# Shaping a minibinder against a bacterial epimerase domain protein

Our target is a bacterial UDP-N-acetylglucosamine 2-epimerase domain-containing protein: MKSFWFKTFVLTDSGGIQEETTVDGIPCITLRKNTERPITITEGTNELAGTDTNKILDLINKIWQGQWKKGQIPTYWNGHTAQRIIDFILNQTHLN

We start from this 91-residue minibinder: MTLIVRFEKDEDGPEILTYILEDDGEVIERRVPIKNVEGLMAVKEENDDGEEVLKFILRRDGEERSSSVRSKTFSLKGIHNEMVSLVESFN

The two are predicted to dock like this:
Amino acid sequence: MKSFWFKTFVLTDSGGIQEETTVDGIPCITLRKNTERPITITEGTNELAGTDTNKILDLINKIWQGQWKKGQIPTYWNGHTAQRIIDFILNQTHLN
Amino acid sequence: MTLIVRFEKDEDGPEILTYILEDDGEVIERRVPIKNVEGLMAVKEENDDGEEVLKFILRRDGEERSSSVRSKTFSLKGIHNEMVSLVESFN
Repeated sequence: MKSFWFKTFVLTDSGGIQEETTVDGIPCITLRKNTERPITITEGTNELAGTDTNKILDLINKIWQGQWKKGQIPTYWNGHTAQRIIDFILNQTHLN
Repeated sequence: MTLIVRFEKDEDGPEILTYILEDDGEVIERRVPIKNVEGLMAVKEENDDGEEVLKFILRRDGEERSSSVRSKTFSLKGIHNEMVSLVESFN
């Protein structure tokens, strides 16, 4: 019996998702060239791909092969309230 | 726009791959039972019309199937549609 290496991953062009995925330890491929939240990359689970198809492919393959960085909640985020956008979407789809 | 891909295994149930596309408050969800996945891969190729495509390859039980989206019109909706179609082709 074999399982996938990942449980959840996200591709997004939204800024709030970058913080939420970092808090939850979810791999995030951000389709932007830069971020105003660089700590999500350096300490979290976010990676920037912009619209670079080679980069997008490399990152998707890393997720699928279980090679994604583990990340951590950044040191000074204890008082920061991350948006719960992913949780809201997941709960909305499961209410029906 | 956000594409969420989730893999779940119920304690007593089948393995389920869930694709959720959110765009401006609209949500489209597909849940597909799947078993015995041996590999997932994405590559860049050229289609019969000479256009660059992102090709998604799924291997299950020694069999490979694939689907693709054009790189020039890359979109999260297009990826969602092709990934769902690819996984459903095994069922």

At the site, the binder's first strand pairs with the target's backbone from K7 to D13. Other binder side chains meet target F4 and F6 in a loop, the helix running through T53, L57 and W64, and helical I89 and T93. Every structure and outcome here is computed, with effects judged by a predicted interface score and never confirmed by experiment.

Each mutant is compared with the current lead, initially the starting design. Replacements always refer to the binder.

## 1. V37A and L54V

Binder loop residue V37 rests on target F4, and strand residue L54 on target T53 and L57. With both shortened, predicted affinity falls sharply. A37 leaves F4, and V54 keeps only L57. Lost nonpolar contact is the likely cost, though this pair cannot apportion it.

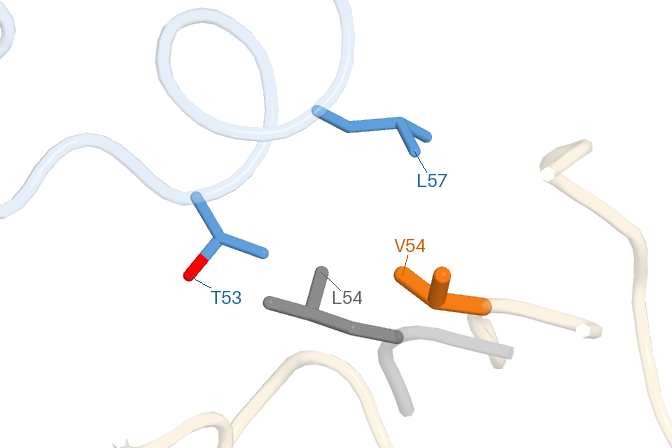
L54V beside target T53 and L57, with the old side chain gray, the new one orange and target residues blue. Each close-up shows one of several predicted models, with close polar atoms joined by dashes; the text counts only contacts that most of the models share.

## 2. L17A and R31Q

In the binder's strands, L17 lies against target F6 and R31 grazes target H94. The mutant scores about level with the current lead, which stays. A17 loses its contact, while Q31 still brushes H94. Neither original side chain seems essential, although binder I20 now reaches target I89 and may compensate.

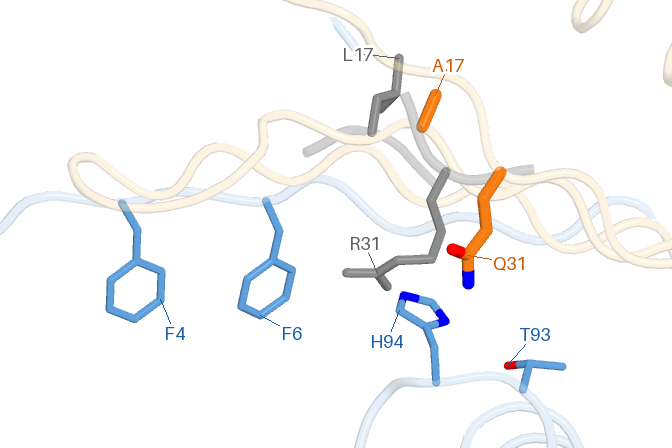
L17A and R31Q with target F4, F6, T93 and H94.

## 3. E15Y

E15, on the binder's second strand, has no lasting target contact. Tyrosine here is expected to reduce affinity greatly. It finds no steady partner either, and packing shifts elsewhere, with binder V5 leaving target F6. The contacts offer no clear explanation for so large an effect.

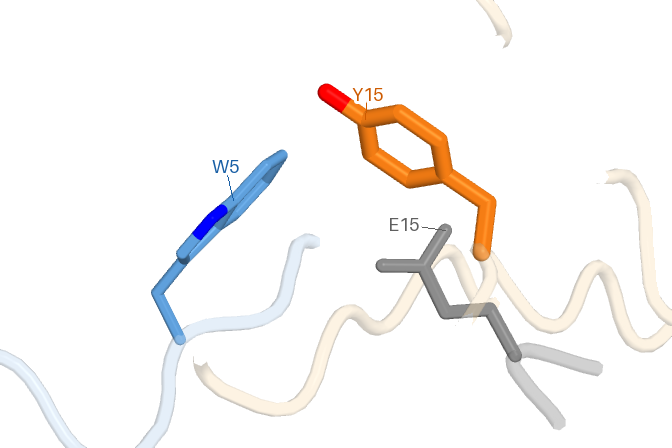
E15Y near target W5, with the old binder laid onto the new pose.

## 4. R6A and A42V

Binder R6, on the pairing strand, skims target K7, T8, L90 and H94. A42, on the fourth strand, touches target W64 and hydrogen-bonds through its backbone to N61. The mutant comes out behind in the prediction. A6 meets target T8, while V42 meets I60 and W64 but loses the N61 bond. The pose shifts, and either replacement could be responsible.

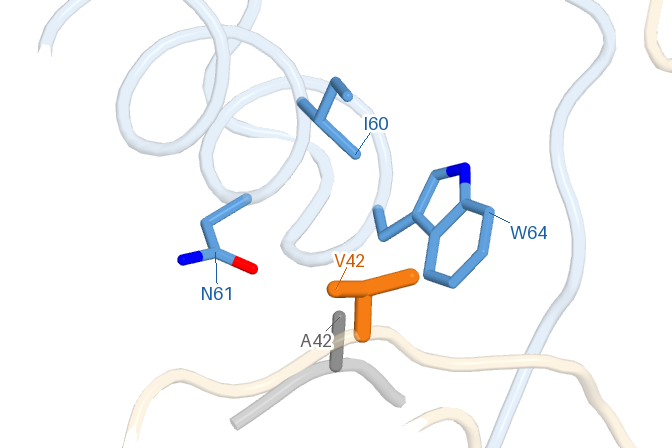
A42V with target I60, N61 and W64, the old binder laid onto the new pose.

## 5. E52D

E52, on the binder's fifth strand, only brushes target T53. Aspartate is inferior by the score. It keeps the charge but has no steady contact. Reach may matter, though such a faint contact explains little.

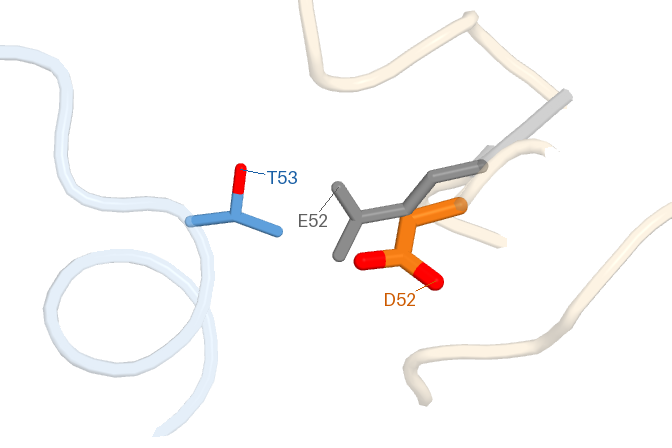
E52D beside target T53.

## 6. F74E

Binder loop residue F74 nestles against target L31 and I56. With glutamate, predicted affinity drops steeply. E74 touches target T51 instead, and binder contacts with target F4 and F6 rearrange. A carboxylate is probably a poor substitute for a ring on this hydrophobic patch.

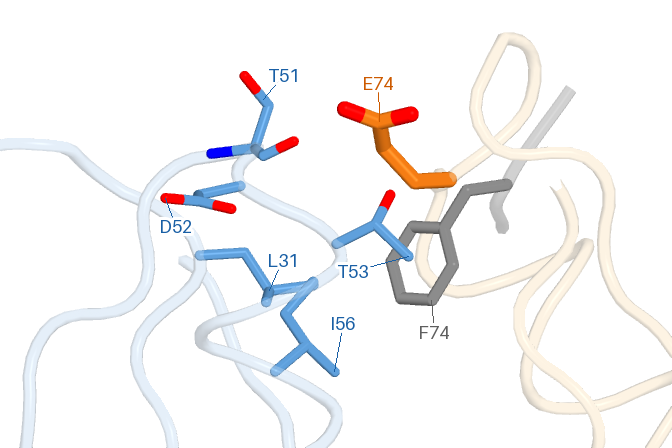
F74E among target L31, T51, D52, T53 and I56.

## 7. V37A

Now binder V37, the partner of target F4, changes alone. The mutant finishes far behind in the prediction. No reliable pose emerges, so we cannot read its contacts. This replacement suffices for a large loss, plausibly because alanine is too short to cover the aromatic ring.

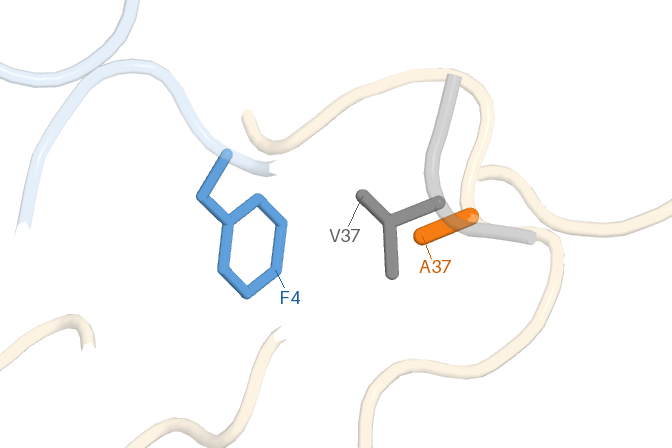
V37A near target F4, with the mutant laid onto the earlier design's pose.

## 8. R6E

We return to binder R6, in light contact with target K7, T8, L90 and H94. Reversing its charge is expected to reduce affinity. E6 touches target T8, G79 and A82, hydrogen-bonding to the A82 backbone. The pose shifts, as it did in the mutant containing R6A, suggesting that a long, positive side chain helps hold the alignment.

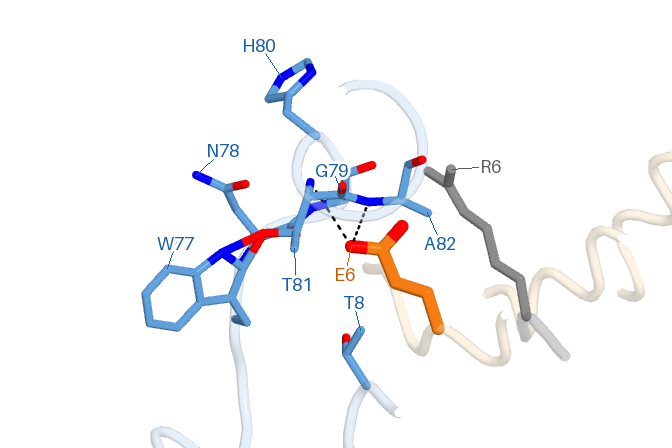
E6 replacing R6, with target T8 and W77 through A82.

## 9. F7A and V27G

Binder F7 lies against target F4 and F6 and pairs with the K7 backbone, while V27, on the third strand, covers target I89. This mutant is far inferior by the score. A7 retains only F6, and G27 loses its contact. Stripping two hydrophobic patches probably hurts, and glycine may also loosen the strand.

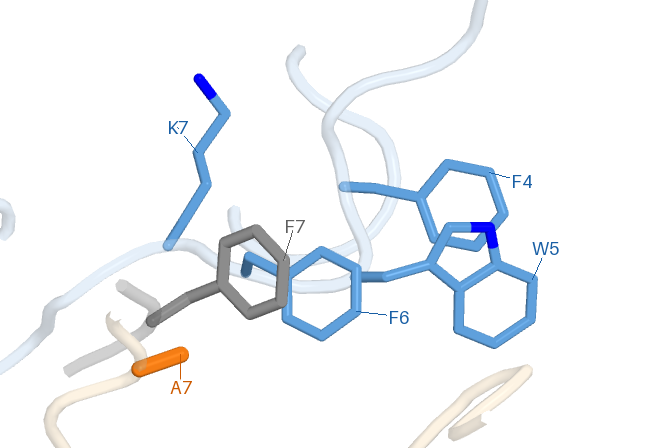
F7A with target F4, W5, F6 and K7.

## 10. F7E and L54T

Here polar residues replace binder F7, at target F4, F6 and K7, and binder L54, at target T53 and L57. Predicted affinity falls a long way. E7 trades its contacts for a backbone hydrogen bond to target T8, and T54 keeps only L57. Both patches likely prefer larger nonpolar partners, but neither replacement is isolated.

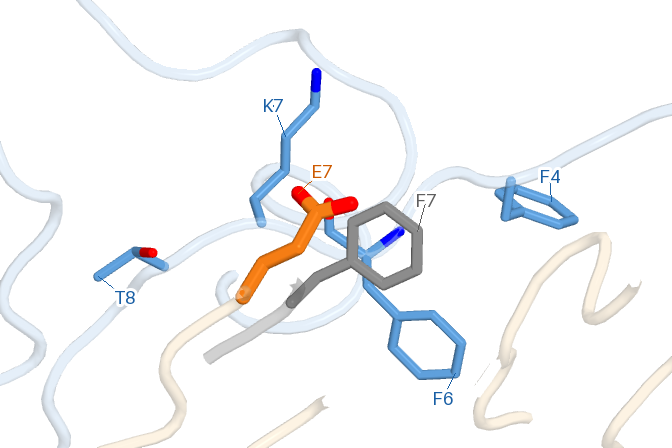
F7E with target F4, F6, K7 and T8.

## 11. A42E and L76F

Binder A42 sits at target N61 and W64, and helical L76 against target L11 and L31. Together, the replacements are expected to reduce affinity severely. The modelled complex is too uncertain to interpret. Charge beside tryptophan or crowding by the new ring could be the cause.

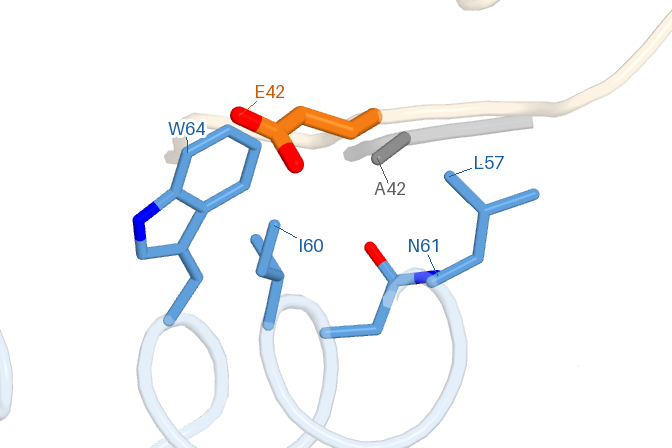
A42E near target L57, I60, N61 and W64, with the mutant laid onto the earlier design's pose.

## 12. L3V

Binder L3 meets target L11 through both backbone pairing and its side chain. Valine comes out far behind in the prediction. It preserves both interactions, yet binder F7 and V37 lose target F4. Perhaps the shorter, branched side chain reseats the strand; the local contacts alone do not account for the loss.

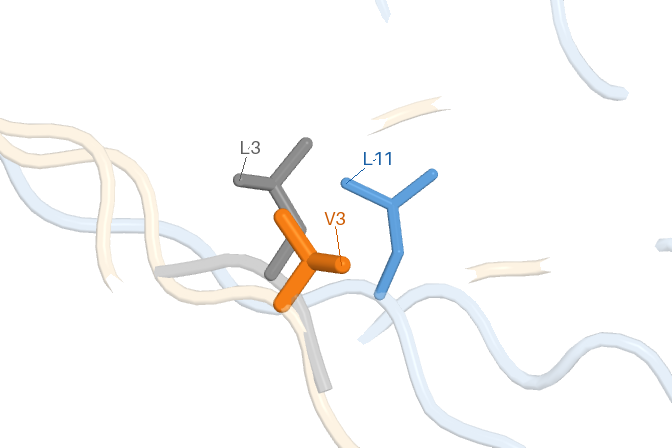
L3V against target L11.

## 13. R6K and V37L

Binder R6 skims target K7, T8, L90 and H94, and binder V37 rests on target F4. Predicted affinity rises, and this mutant becomes the current lead, carrying both replacements forward. K6 hydrogen-bonds to target H94, while L37 stays on F4. The new bond, fuller coverage of the ring, or both may be responsible.

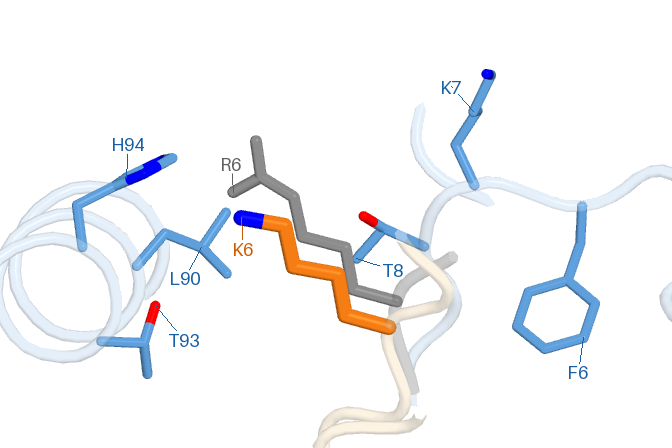
R6K with target F6, K7, T8, L90, T93 and H94.

## 14. M1L

The backbone of binder M1 hydrogen-bonds to target T12 and D13. Leucine is much inferior to the current lead by the score. Those bonds survive, but binder L3 loses its packing on target L11, and binder L54 leaves target T53. Methionine's flexibility may help seat the terminus, though that is speculation.

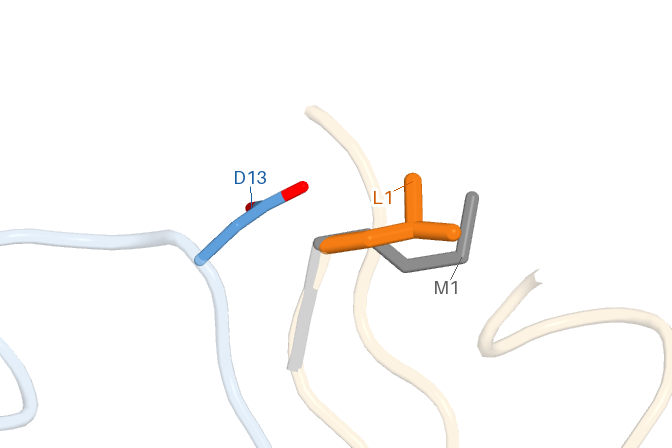
M1L beside target D13.

## 15. M41V

M41, on the binder's fourth strand, lightly touches target N61 and W64. With valine, predicted affinity falls. The same faint contacts remain, while binder F56 gains target W64 and binder M1 loses its bond to target T12. Any cause looks indirect.

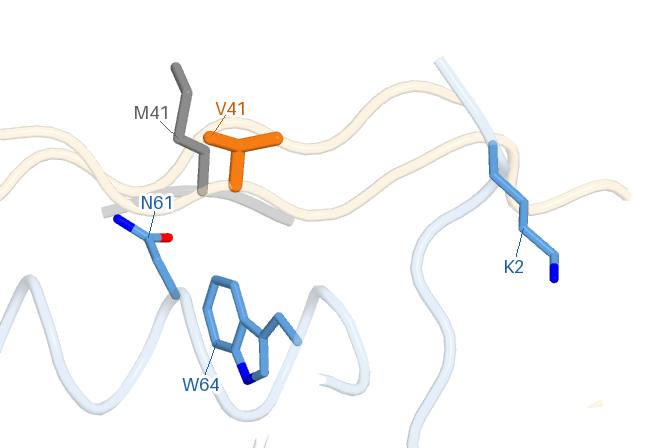
M41V with target K2, N61 and W64.

## 16. V5I

Binder V5 packs against target F6 and F9 and pairs with the F9 backbone. Predicted affinity is essentially unchanged with isoleucine, so we keep the current lead. I5 makes the same contacts, suggesting room for either branched, strand-friendly residue.

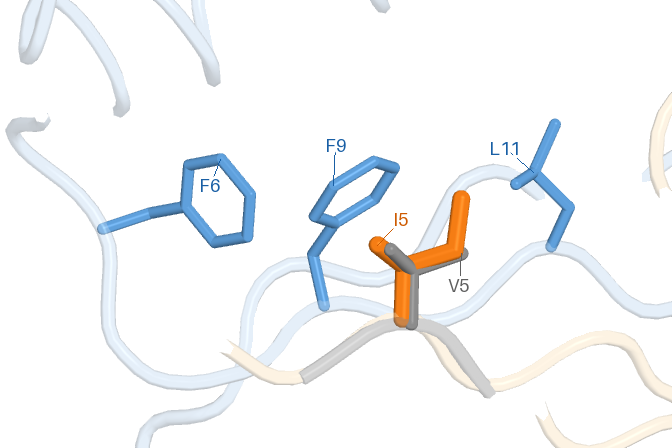
V5I with target F6, F9 and L11.

## 17. K6V

In the current lead, binder K6 hydrogen-bonds to target H94. Valine is expected to reduce affinity substantially. It touches target T8 instead, the pose shifts, and binder F7 loses its pairing with target K7. As with alanine and glutamate, lacking a long, positive side chain seems to unsettle the alignment.

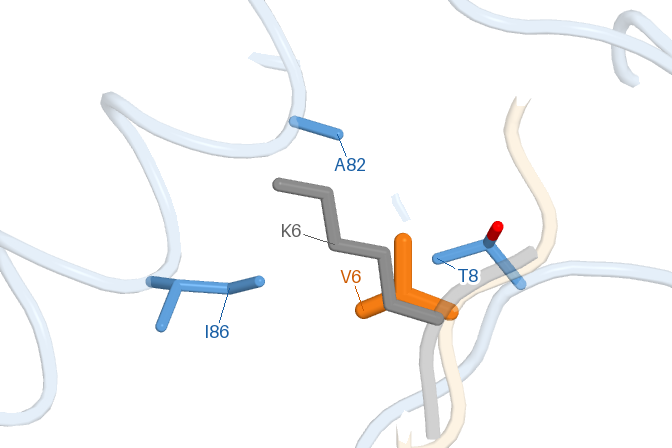
K6V with target T8, A82 and I86, the old binder laid onto the new pose.

## 18. G39R

G39, on the binder's fourth strand, scarcely reaches target F4. Arginine is superior by the score, and this mutant becomes the current lead. R39 has no steady target contact, so the gain lacks a direct explanation. Replacing glycine may steady the strand.

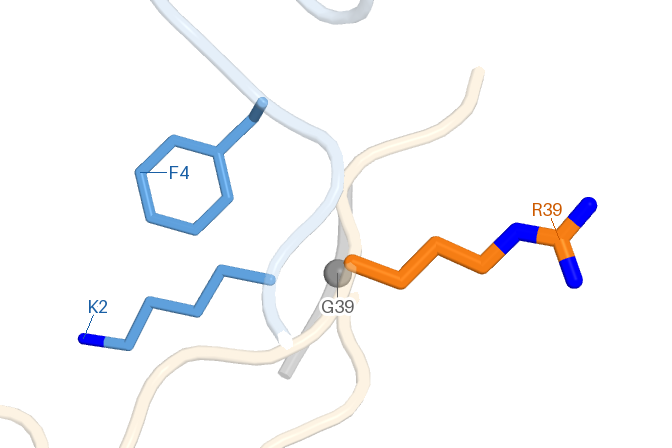
G39R near target K2 and F4.

## What this target wants

The best design carries R6K, V37L and G39R, and its predicted interface is confident and far superior to the starting one by the score: MTLIVKFEKDEDGPEILTYILEDDGEVIERRVPIKNLERLMAVKEENDDGEEVLKFILRRDGEERSSSVRSKTFSLKGIHNEMVSLVESFN

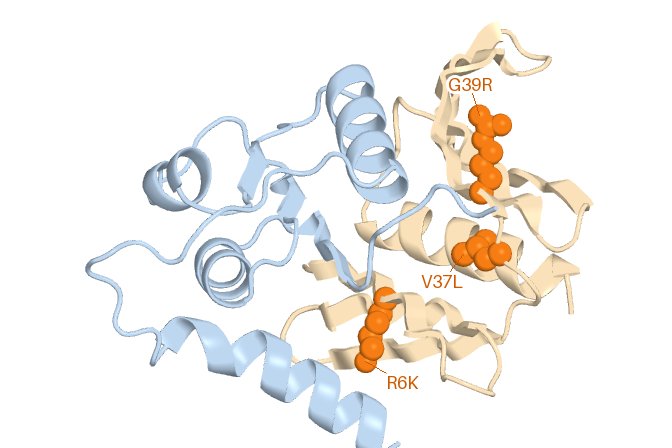
The final complex, with the target pale blue, the binder pale orange and side chains that differ from the start as orange spheres.

The predictions favor a first binder strand paired with target K7 through D13, keeping M1 and L3, with valine or isoleucine at 5. At binder position 6 they favor a long, positive side chain, lysine in the best design.

Around that strand, they favor hydrophobic cover: binder valine or leucine at 37 for target F4, and F74 for target I56. Binder F7 on target F4 and F6, V27 on I89, A42 on W64, L54 on L57 and L76 on L11 and L31 also look worth keeping, though each was changed only in pairs.

Away from close contact, the predictions favor binder R39, M41, E52 and E15, which forms a salt bridge with target K2 in the final model. They disfavor shrinking the hydrophobic anchors, putting carboxylates against nonpolar patches, and assuming that a conservative replacement is harmless.